# Substitutions in a minibinder against a cyanobacterial HPt domain

The surface that the binder covers is mostly helical. It combines a hydrophobic patch, bordered by acidic side chains, with a more polar stretch that presents an arginine and a serine. It belongs to an HPt domain-containing protein from Leptolyngbyaceae, and the sequence shown may be just one domain of that protein.

Target sequence: MLKSHVPTSSDFDWRQLNQLAGEDPDFATELLTIFLADADASLSRIEDAIAAQNSQSIADIAHSLRGASANVGAKALAAVACQLEQAASQDRLSGALKLLQQLHLHCQNVHRQLKLRLSNRL

Starting design, a 91-residue minibinder: SRVARVRRDFEYRGFSVVIAIRISADGKVTMLLSAIHDDGDSIPPSKLNGPFDEDVEVDPDDEDAVEAYVDRVVEFARELVDDYLAEKAAQ

Here is the predicted structure of the unmutated complex.
Amino acid sequence: MLKSHVPTSSDFDWRQLNQLAGEDPDFATELLTIFLADADASLSRIEDAIAAQNSQSIADIAHSLRGASANVGAKALAAVACQLEQAASQDRLSGALKLLQQLHLHCQNVHRQLKLRLSNRL
Amino acid sequence: SRVARVRRDFEYRGFSVVIAIRISADGKVTMLLSAIHDDGDSIPPSKLNGPFDEDVEVDPDDEDAVEAYVDRVVEFARELVDDYLAEKAAQ
Repeated sequence: MLKSHVPTSSDFDWRQLNQLAGEDPDFATELLTIFLADADASLSRIEDAIAAQNSQSIADIAHSLRGASANVGAKALAAVACQLEQAASQDRLSGALKLLQQLHLHCQNVHRQLKLRLSNRL
Repeated sequence: SRVARVRRDFEYRGFSVVIAIRISADGKVTMLLSAIHDDGDSIPPSKLNGPFDEDVEVDPDDEDAVEAYVDRVVEFARELVDDYLAEKAAQ
């Protein structure tokens, strides 16, 4: 077993994604694929903004990532993005790299699940 | 099935733009838009509220109405890129 998903099953709300996609599994897969491409770009932009100590950019990017994550059911991503947004809005960046690492972990988990889902459809 | 699903992928001013649209049998639209620049920059996705057509019902069996709606979303995506680049240039 590559991993235990019971403790991390709250990372993603598949029911919410399926409802957003109108119970259309192909469309749900497409929405998640598009979301992950945007999330990956956002994480790269957050990393650059942290290096520049640009609190406003961090907060803006985190806000958008939070909204997109919540919409597709990526609850763990949305929660960490919310923490980063709040910290950056208060100009408190001392934990930002740790929060970014958590964002990367949750994104990698969603990427892995998407890859498995696509493989099973073949 | 009376569901319409449309995807558009195109390049615009250095951005790779992807639009995914689903129109349910009752005419409700779900849309996701992505715009990522070749240098890794990105425009935050417009989602859920369908930027300006949230209240419009589209008959998924009316091919002309679907294409007209998709064309409007494509134009909206181009405007988002244009506005983003204009704002970036003003800074």

Structures and effects on binding are all computed, not measured, and may be mistaken.

The starting binder lays three strands across the target's F27, L31 and I34, while its arginines R5, R7 and R22 pair with target acids. A loop and the first helix reach the target's R45 and S64. Every substitution is in the binder, and each round is compared with the current lead, initially the starting design.

## Round 1: L32M

The binder's L32, on strand 3, rests against the target's L31 and I34. With methionine in its place, computed binding goes up, and this design becomes the current lead.

M32 touches the same residues, while the binder's S34 loses its hydrogen bond to the target's D38. An unbranched, flexible side chain may fit this hydrophobic patch more easily than leucine does.

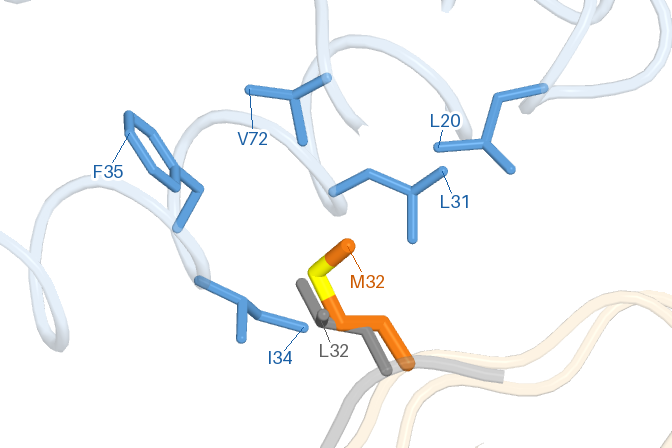
L32M beside the target's L31 and I34, with the old side chain gray, the new one orange and target residues blue. Only one of the repeated predictions is pictured each time, with dashes for its possible hydrogen bonds; a bond that most other predictions lack is treated as absent in the text.

## Round 2: R5F

This substitution puts phenylalanine on strand 1, where the binder's R5 forms a salt bridge with the target's D24. It is predicted to weaken binding greatly and is dropped.

F5 lies against the target's F27 and E30, but cannot pair with D24. The added packing seems a poor exchange for a positive charge on this acidic rim.

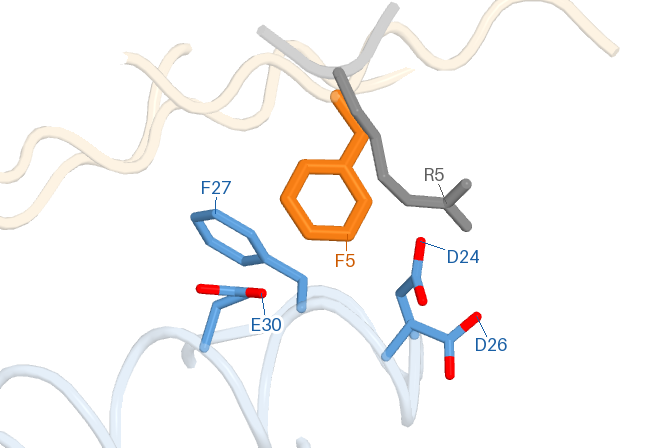
R5F with the target's D24, D26, F27 and E30.

## Round 3: M32G and D38P

The binder's M32, in contact with the target's L31 and I34, becomes glycine, and its loop residue D38, which has no lasting target contact, becomes proline. The predicted effect is positive, and both enter the current lead.

G32 only grazes L31 and I34, and P38 stays clear of the target, so the contacts do not explain the gain. Proline might stiffen the loop, or glycine might let the sheet settle closer, but neither substitution can be credited alone.

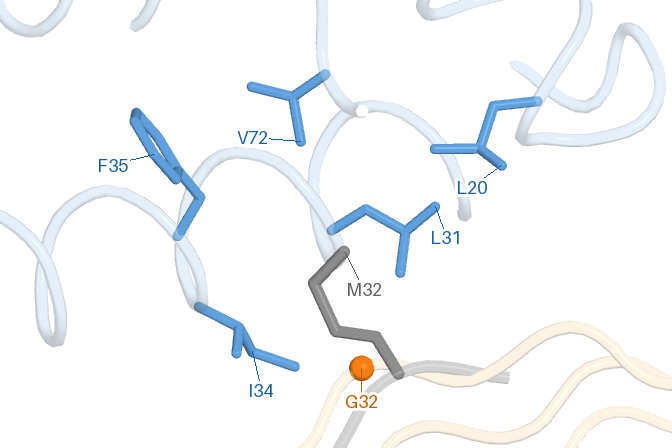
M32G near the target's L31, I34 and F35.

## Round 4: P45S

In helix 1, the binder's P45 sits against the target's S64 and A68. Changing it to serine leaves computed binding about level, so the current lead keeps proline.

S45 still touches S64, gives up A68 and hydrogen-bonds to the target's D38. The polar contact may roughly offset the lost packing.

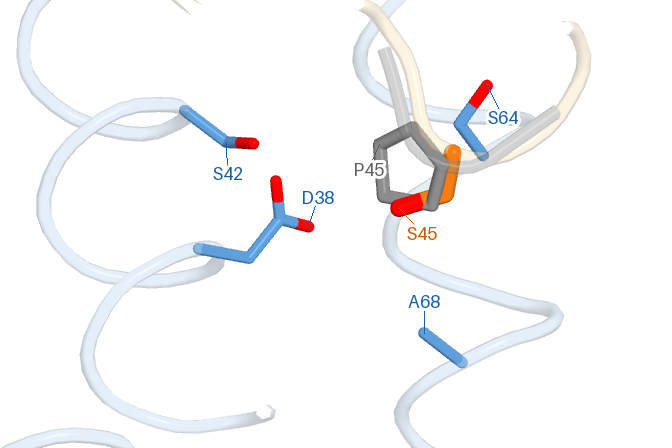
P45S among the target's D38, S64 and A68.

## Round 5: S46F

The next binder residue, S46, hydrogen-bonds to the target's S64. Phenylalanine here is predicted to be harmless but no improvement, and is not adopted.

F46 finds no steady partner on the target. The serine's hydrogen bond apparently adds little in this design, perhaps because water competes for it.

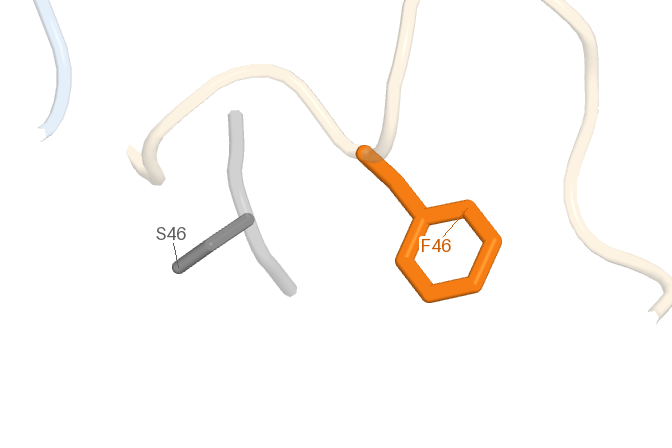
S46F, with the old binder laid onto the new pose and no target residue near enough to draw.

## Round 6: M31K, P45S and S46N

The binder's M31, on strand 3, only brushes the target's F27 and L31. It becomes lysine, while P45 (against the target's S64 and A68) becomes serine and S46 (hydrogen-bonded to S64) becomes asparagine. Together they are expected to help, and all three join the current lead.

K31 remains marginal to the interface. S45 and N46 each make a backbone hydrogen bond with S64, and N46 also rests against it. Compact polar residues may seat the helix well here, although P45S alone makes no predicted difference and the gain belongs to the combination.

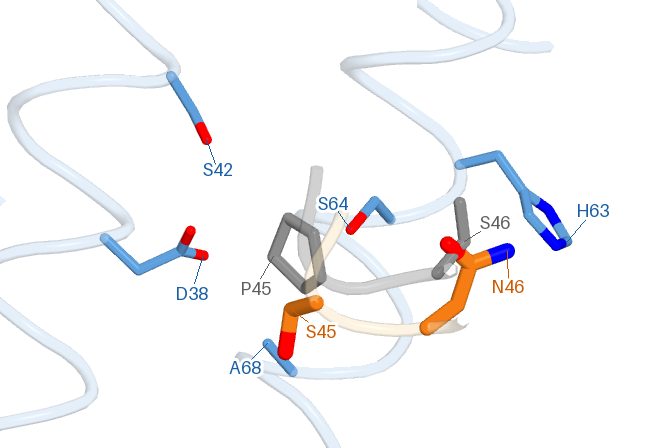
P45S and S46N beside the target's H63, S64 and A68.

## Round 7: A25P

Proline replaces the binder's A25, a loop residue with no consistent target contact. Computed binding hardly moves, and the current lead stands.

P25 is likewise away from the target, and the loop appears to tolerate its more restricted backbone.

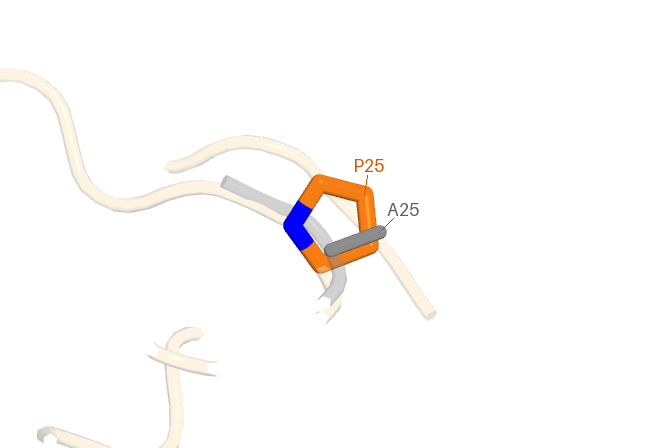
A25P, with no target residue close enough to be shown.

## Round 8: V18S, V29P and G32M

On strand 2, the binder's V18 leans on the target's I34. On strand 3, V29 has no steady target contact and G32 lightly touches the target's L31 and I34. Substituting serine, proline and methionine, respectively, has a neutral predicted effect, and none is retained.

S18 still meets I34, P29 stays out of the interface, and M32 reaches the target's L31, I34, F35 and V72. The binder's R7 gains contact with I34, while its A20 loses contact with the target's E30. The extra packing may be offset by the other changes, or may simply be worth little.

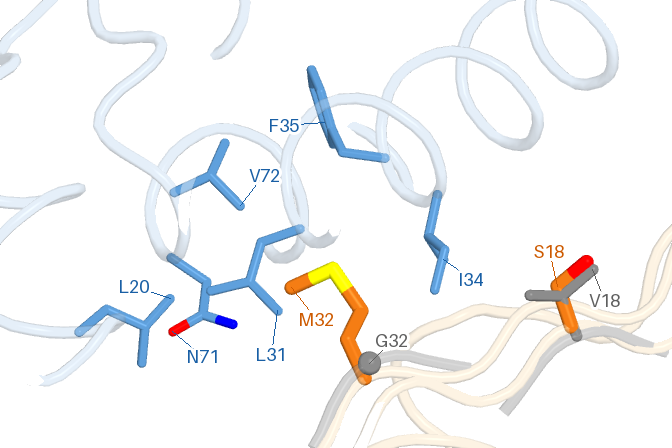
G32M and V18S around the target's L31, I34, F35 and V72.

## Round 9: I21L, R22Y and I43A

The binder's R22, on strand 2, lies along the target's G22, D24 and F27 and forms a salt bridge with D24. It becomes tyrosine, while I21 and I43, which skim the target's F27 and D38 respectively, become leucine and alanine. Computed binding goes down sharply, and the set is discarded.

Y22 keeps the packing but not the salt bridge. L21 and A43 remain peripheral, and the binder's T30 gains a hydrogen bond to the backbone of the target's L20. The lost charge is a plausible cause, although the isoleucines could matter to the binder's own fold.

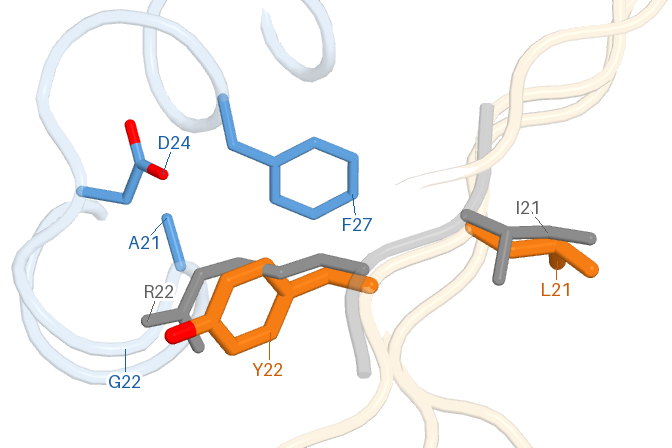
R22Y and I21L near the target's G22, D24 and F27.

## Round 10: G40S and D41A

The binder's loop residues G40 and D41 both have only faint contact with the target's R45 in the current lead. Replacing them with serine and alanine is expected to hurt, so neither is kept.

A41 now rests against R45, S40 scarcely reaches it, and the binder's N46 loses its backbone hydrogen bond with the target's S64. Removing an acid near the arginine, or a glycine from the loop, may shift the helix that follows.

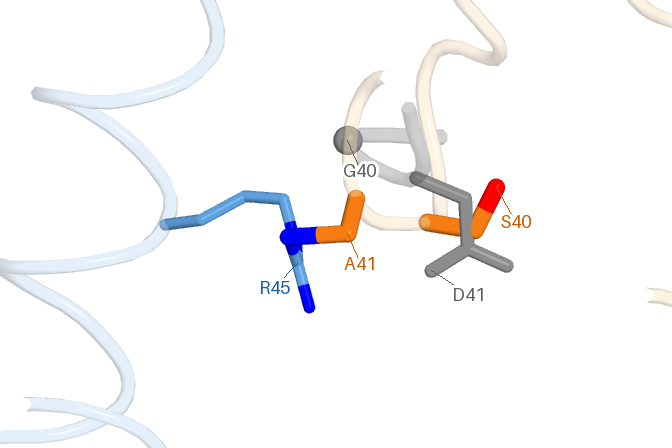
G40S and D41A by the target's R45, with the old binder superimposed on the new pose.

## Round 11: V29P and G32M

This pair returns without V18S, again replacing the binder's V29, which is clear of the target, and G32, which grazes the target's L31 and I34. Predicted binding is essentially unchanged, as is the current lead.

P29 makes no steady contact, and M32 meets the target's L31, I34 and V72, but the binder's S42 loses its backbone hydrogen bond with the target's R45. Filling the space at position 32 again brings no net predicted benefit alongside V29P. The similarity to round 8 also suggests that V18S costs little.

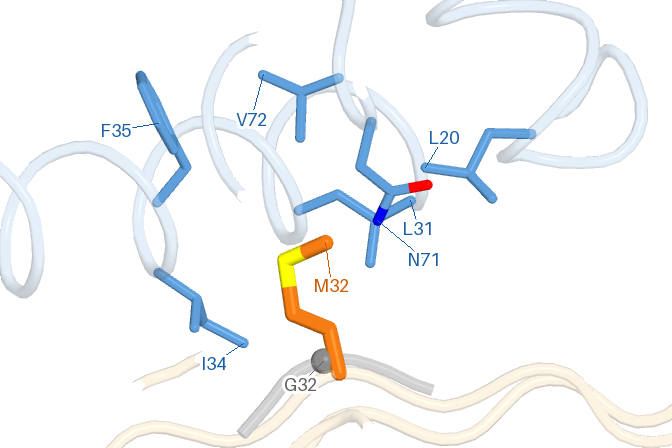
G32M facing the target's L31, I34 and V72.

## Round 12: R5E and I21S

Glutamate replaces the binder's R5, a salt-bridge partner of the target's D24, and serine replaces I21, at the fringe of the target's F27. The predicted effect is strongly negative, and both are rejected.

E5 puts a negative charge close to D24, while S21 stays marginal. Repulsion in place of attraction would agree with round 2, though a polar residue at position 21 might also destabilize the binder.

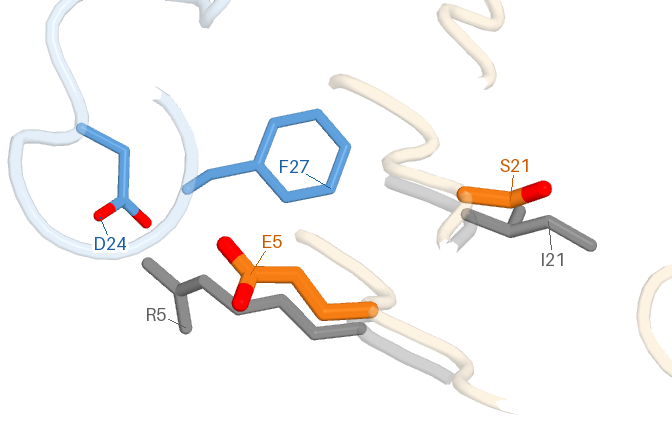
R5E and I21S with the target's D24 and F27.

## Round 13: K31A, L33V and S42D

The binder's S42 holds the target's R45 through backbone and side-chain hydrogen bonds, whereas its K31 only brushes the target's F27 and L31, and its L33 the target's I34. The combination of K31A, L33V and S42D is predicted to be very harmful and is not carried forward.

A31 and V33 touch the target only lightly. Despite its complementary charge, D42 hardly engages R45, and the binder's S45 and N46 lose their backbone bonds with the target's S64. At the other end, the binder's R5 gains contact with the target's F27 and a salt bridge with E30, and its T30 bonds to the backbone of the target's L20. These gains apparently cannot compensate for a loosened loop and helix.

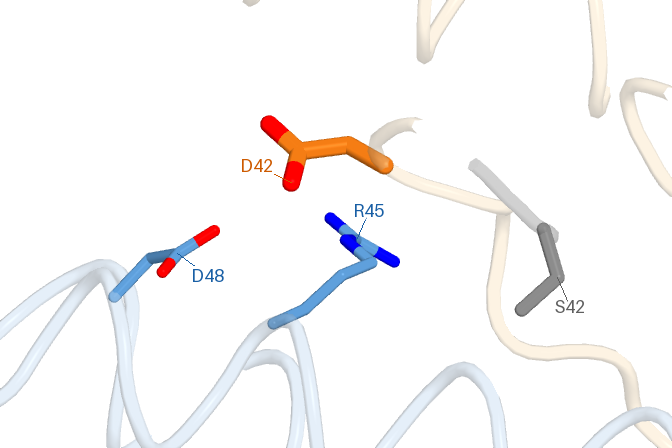
S42D near the target's R45 and D48, with the old binder laid onto the new pose.

## Round 14: K31D, S42A and I43V

The binder's S42, hydrogen-bonded to the target's R45, now becomes alanine. K31, at the edge of the target's F27 and L31, becomes aspartate, and I43, just touching the target's D38, becomes valine. Computed binding falls steeply, and the current lead is retained.

A42 preserves only the backbone bond with R45, D31 and V43 remain peripheral, and the binder's S45 and N46 again lose their backbone bonds with the target's S64. The serine hydroxyl may help position this whole segment. However, both this round and round 13 also remove K31, so the cause is not isolated.

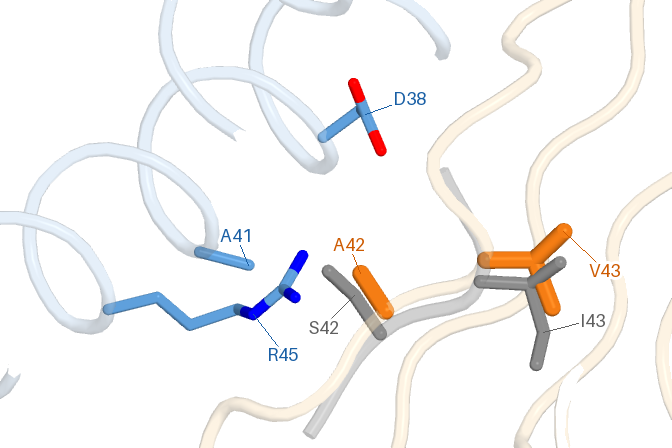
S42A and I43V beside the target's D38, A41 and R45.

## Round 15: E57L

The binder's E57 lies in a loop and has no regular contact with the target. Leucine there neither raises nor lowers computed binding appreciably, and is not taken up.

L57 also stays off the interface, which probably explains why the loss of charge matters so little.

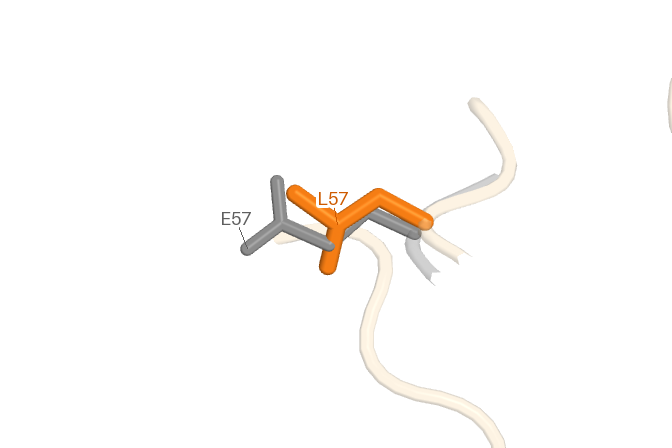
E57L, too far from the target for any of its residues to be drawn.

## Round 16: N46Y

The binder's N46 rests against the target's S64 and makes a backbone hydrogen bond with it. Tyrosine is predicted to weaken binding, so asparagine stays.

Y46 keeps the backbone bond, but its packing moves to the target's D38. The binder's P44 gains contact with the target's R45, and its T30 bonds to the backbone of the target's L20. Since phenylalanine is tolerated in place of serine in round 5, bulk alone is an unlikely explanation, and the cost may lie in giving up asparagine's fit against S64.

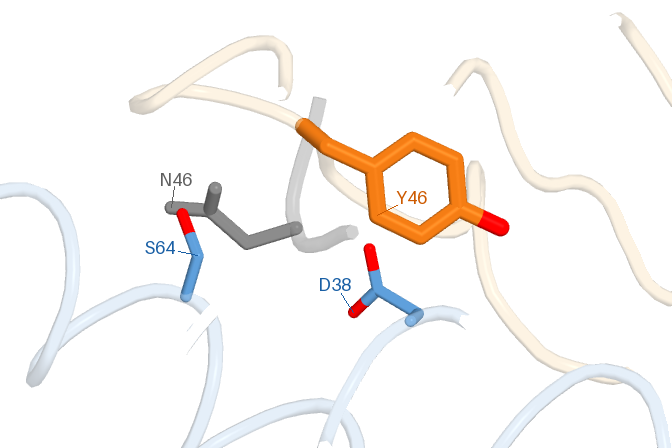
N46Y with the target's D38 and S64, the old binder overlaid on the new pose.

## Round 17: K31L, I36F and N46Q

Phenylalanine replaces the binder's I36, which sits on the target's A37 and A41. Leucine replaces K31, at the margin of the target's F27 and L31, and glutamine replaces N46, which contacts the target's S64. The set is expected to hurt badly and is abandoned.

The resulting complex is too uncertain for new contacts to be assigned. An aromatic ring might crowd the alanine surface, but any of the three substitutions could be responsible.

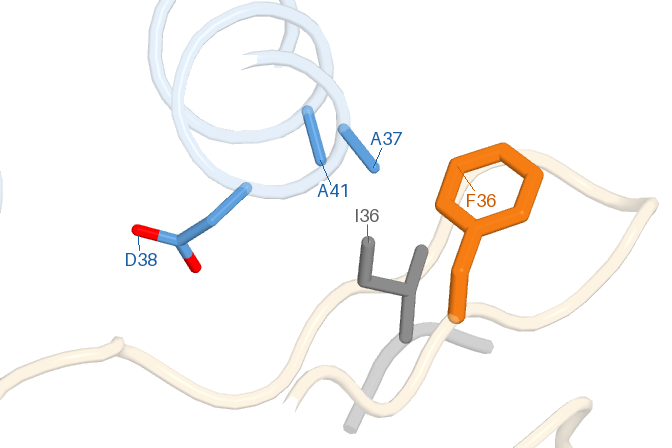
I36F by the target's A37, D38 and A41.

## The final design and the target's preferences

The best design overall is the one from round 6, which differs from the start by M31K, L32G, D38P, P45S and S46N. Its predicted binding is far stronger than that of the starting design, and its interface is modelled with confidence.

Final design: SRVARVRRDFEYRGFSVVIAIRISADGKVTKGLSAIHPDGDSIPSNKLNGPFDEDVEVDPDDEDAVEAYVDRVVEFARELVDDYLAEKAAQ

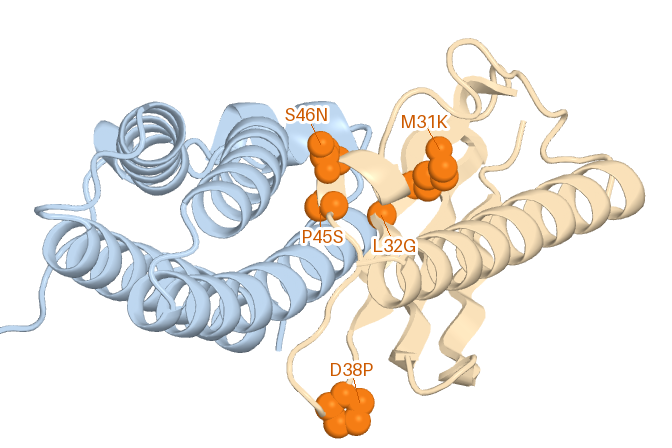
The final complex, with the target pale blue, the binder pale orange and the side chains that differ from the start as orange spheres.

At the acidic rim, the predictions favor arginines: the binder's R5 and R22 pair with the target's D24, and its R7 with E30. The evidence is clearest for R5, whose replacement alone is predicted to be very harmful. R22 is changed only in combination, and R7 is untested.

Across the middle, the favored design uses small to medium side chains, with the binder's V18 on the target's I34, A20 on E30, T30 on L20 and F27, and I36 on A37 and A41. Glycine suffices at binder position 32, and serine appears tolerable at 18.

At the polar end, the predictions favor serine at binder position 42, bonded to the target's R45, and compact polar residues at 45 and 46 beside the target's S64, with the preceding G40 and D41 left in place. K31 is best kept too, though its own contribution is unresolved.

The predictions argue against uncharged or acidic replacements for the arginines facing D24, against tyrosine at binder position 46 and, less certainly, against phenylalanine at 36. Above all, they disfavor gaining packing at the price of the salt bridges and hydrogen bonds at either end of the interface.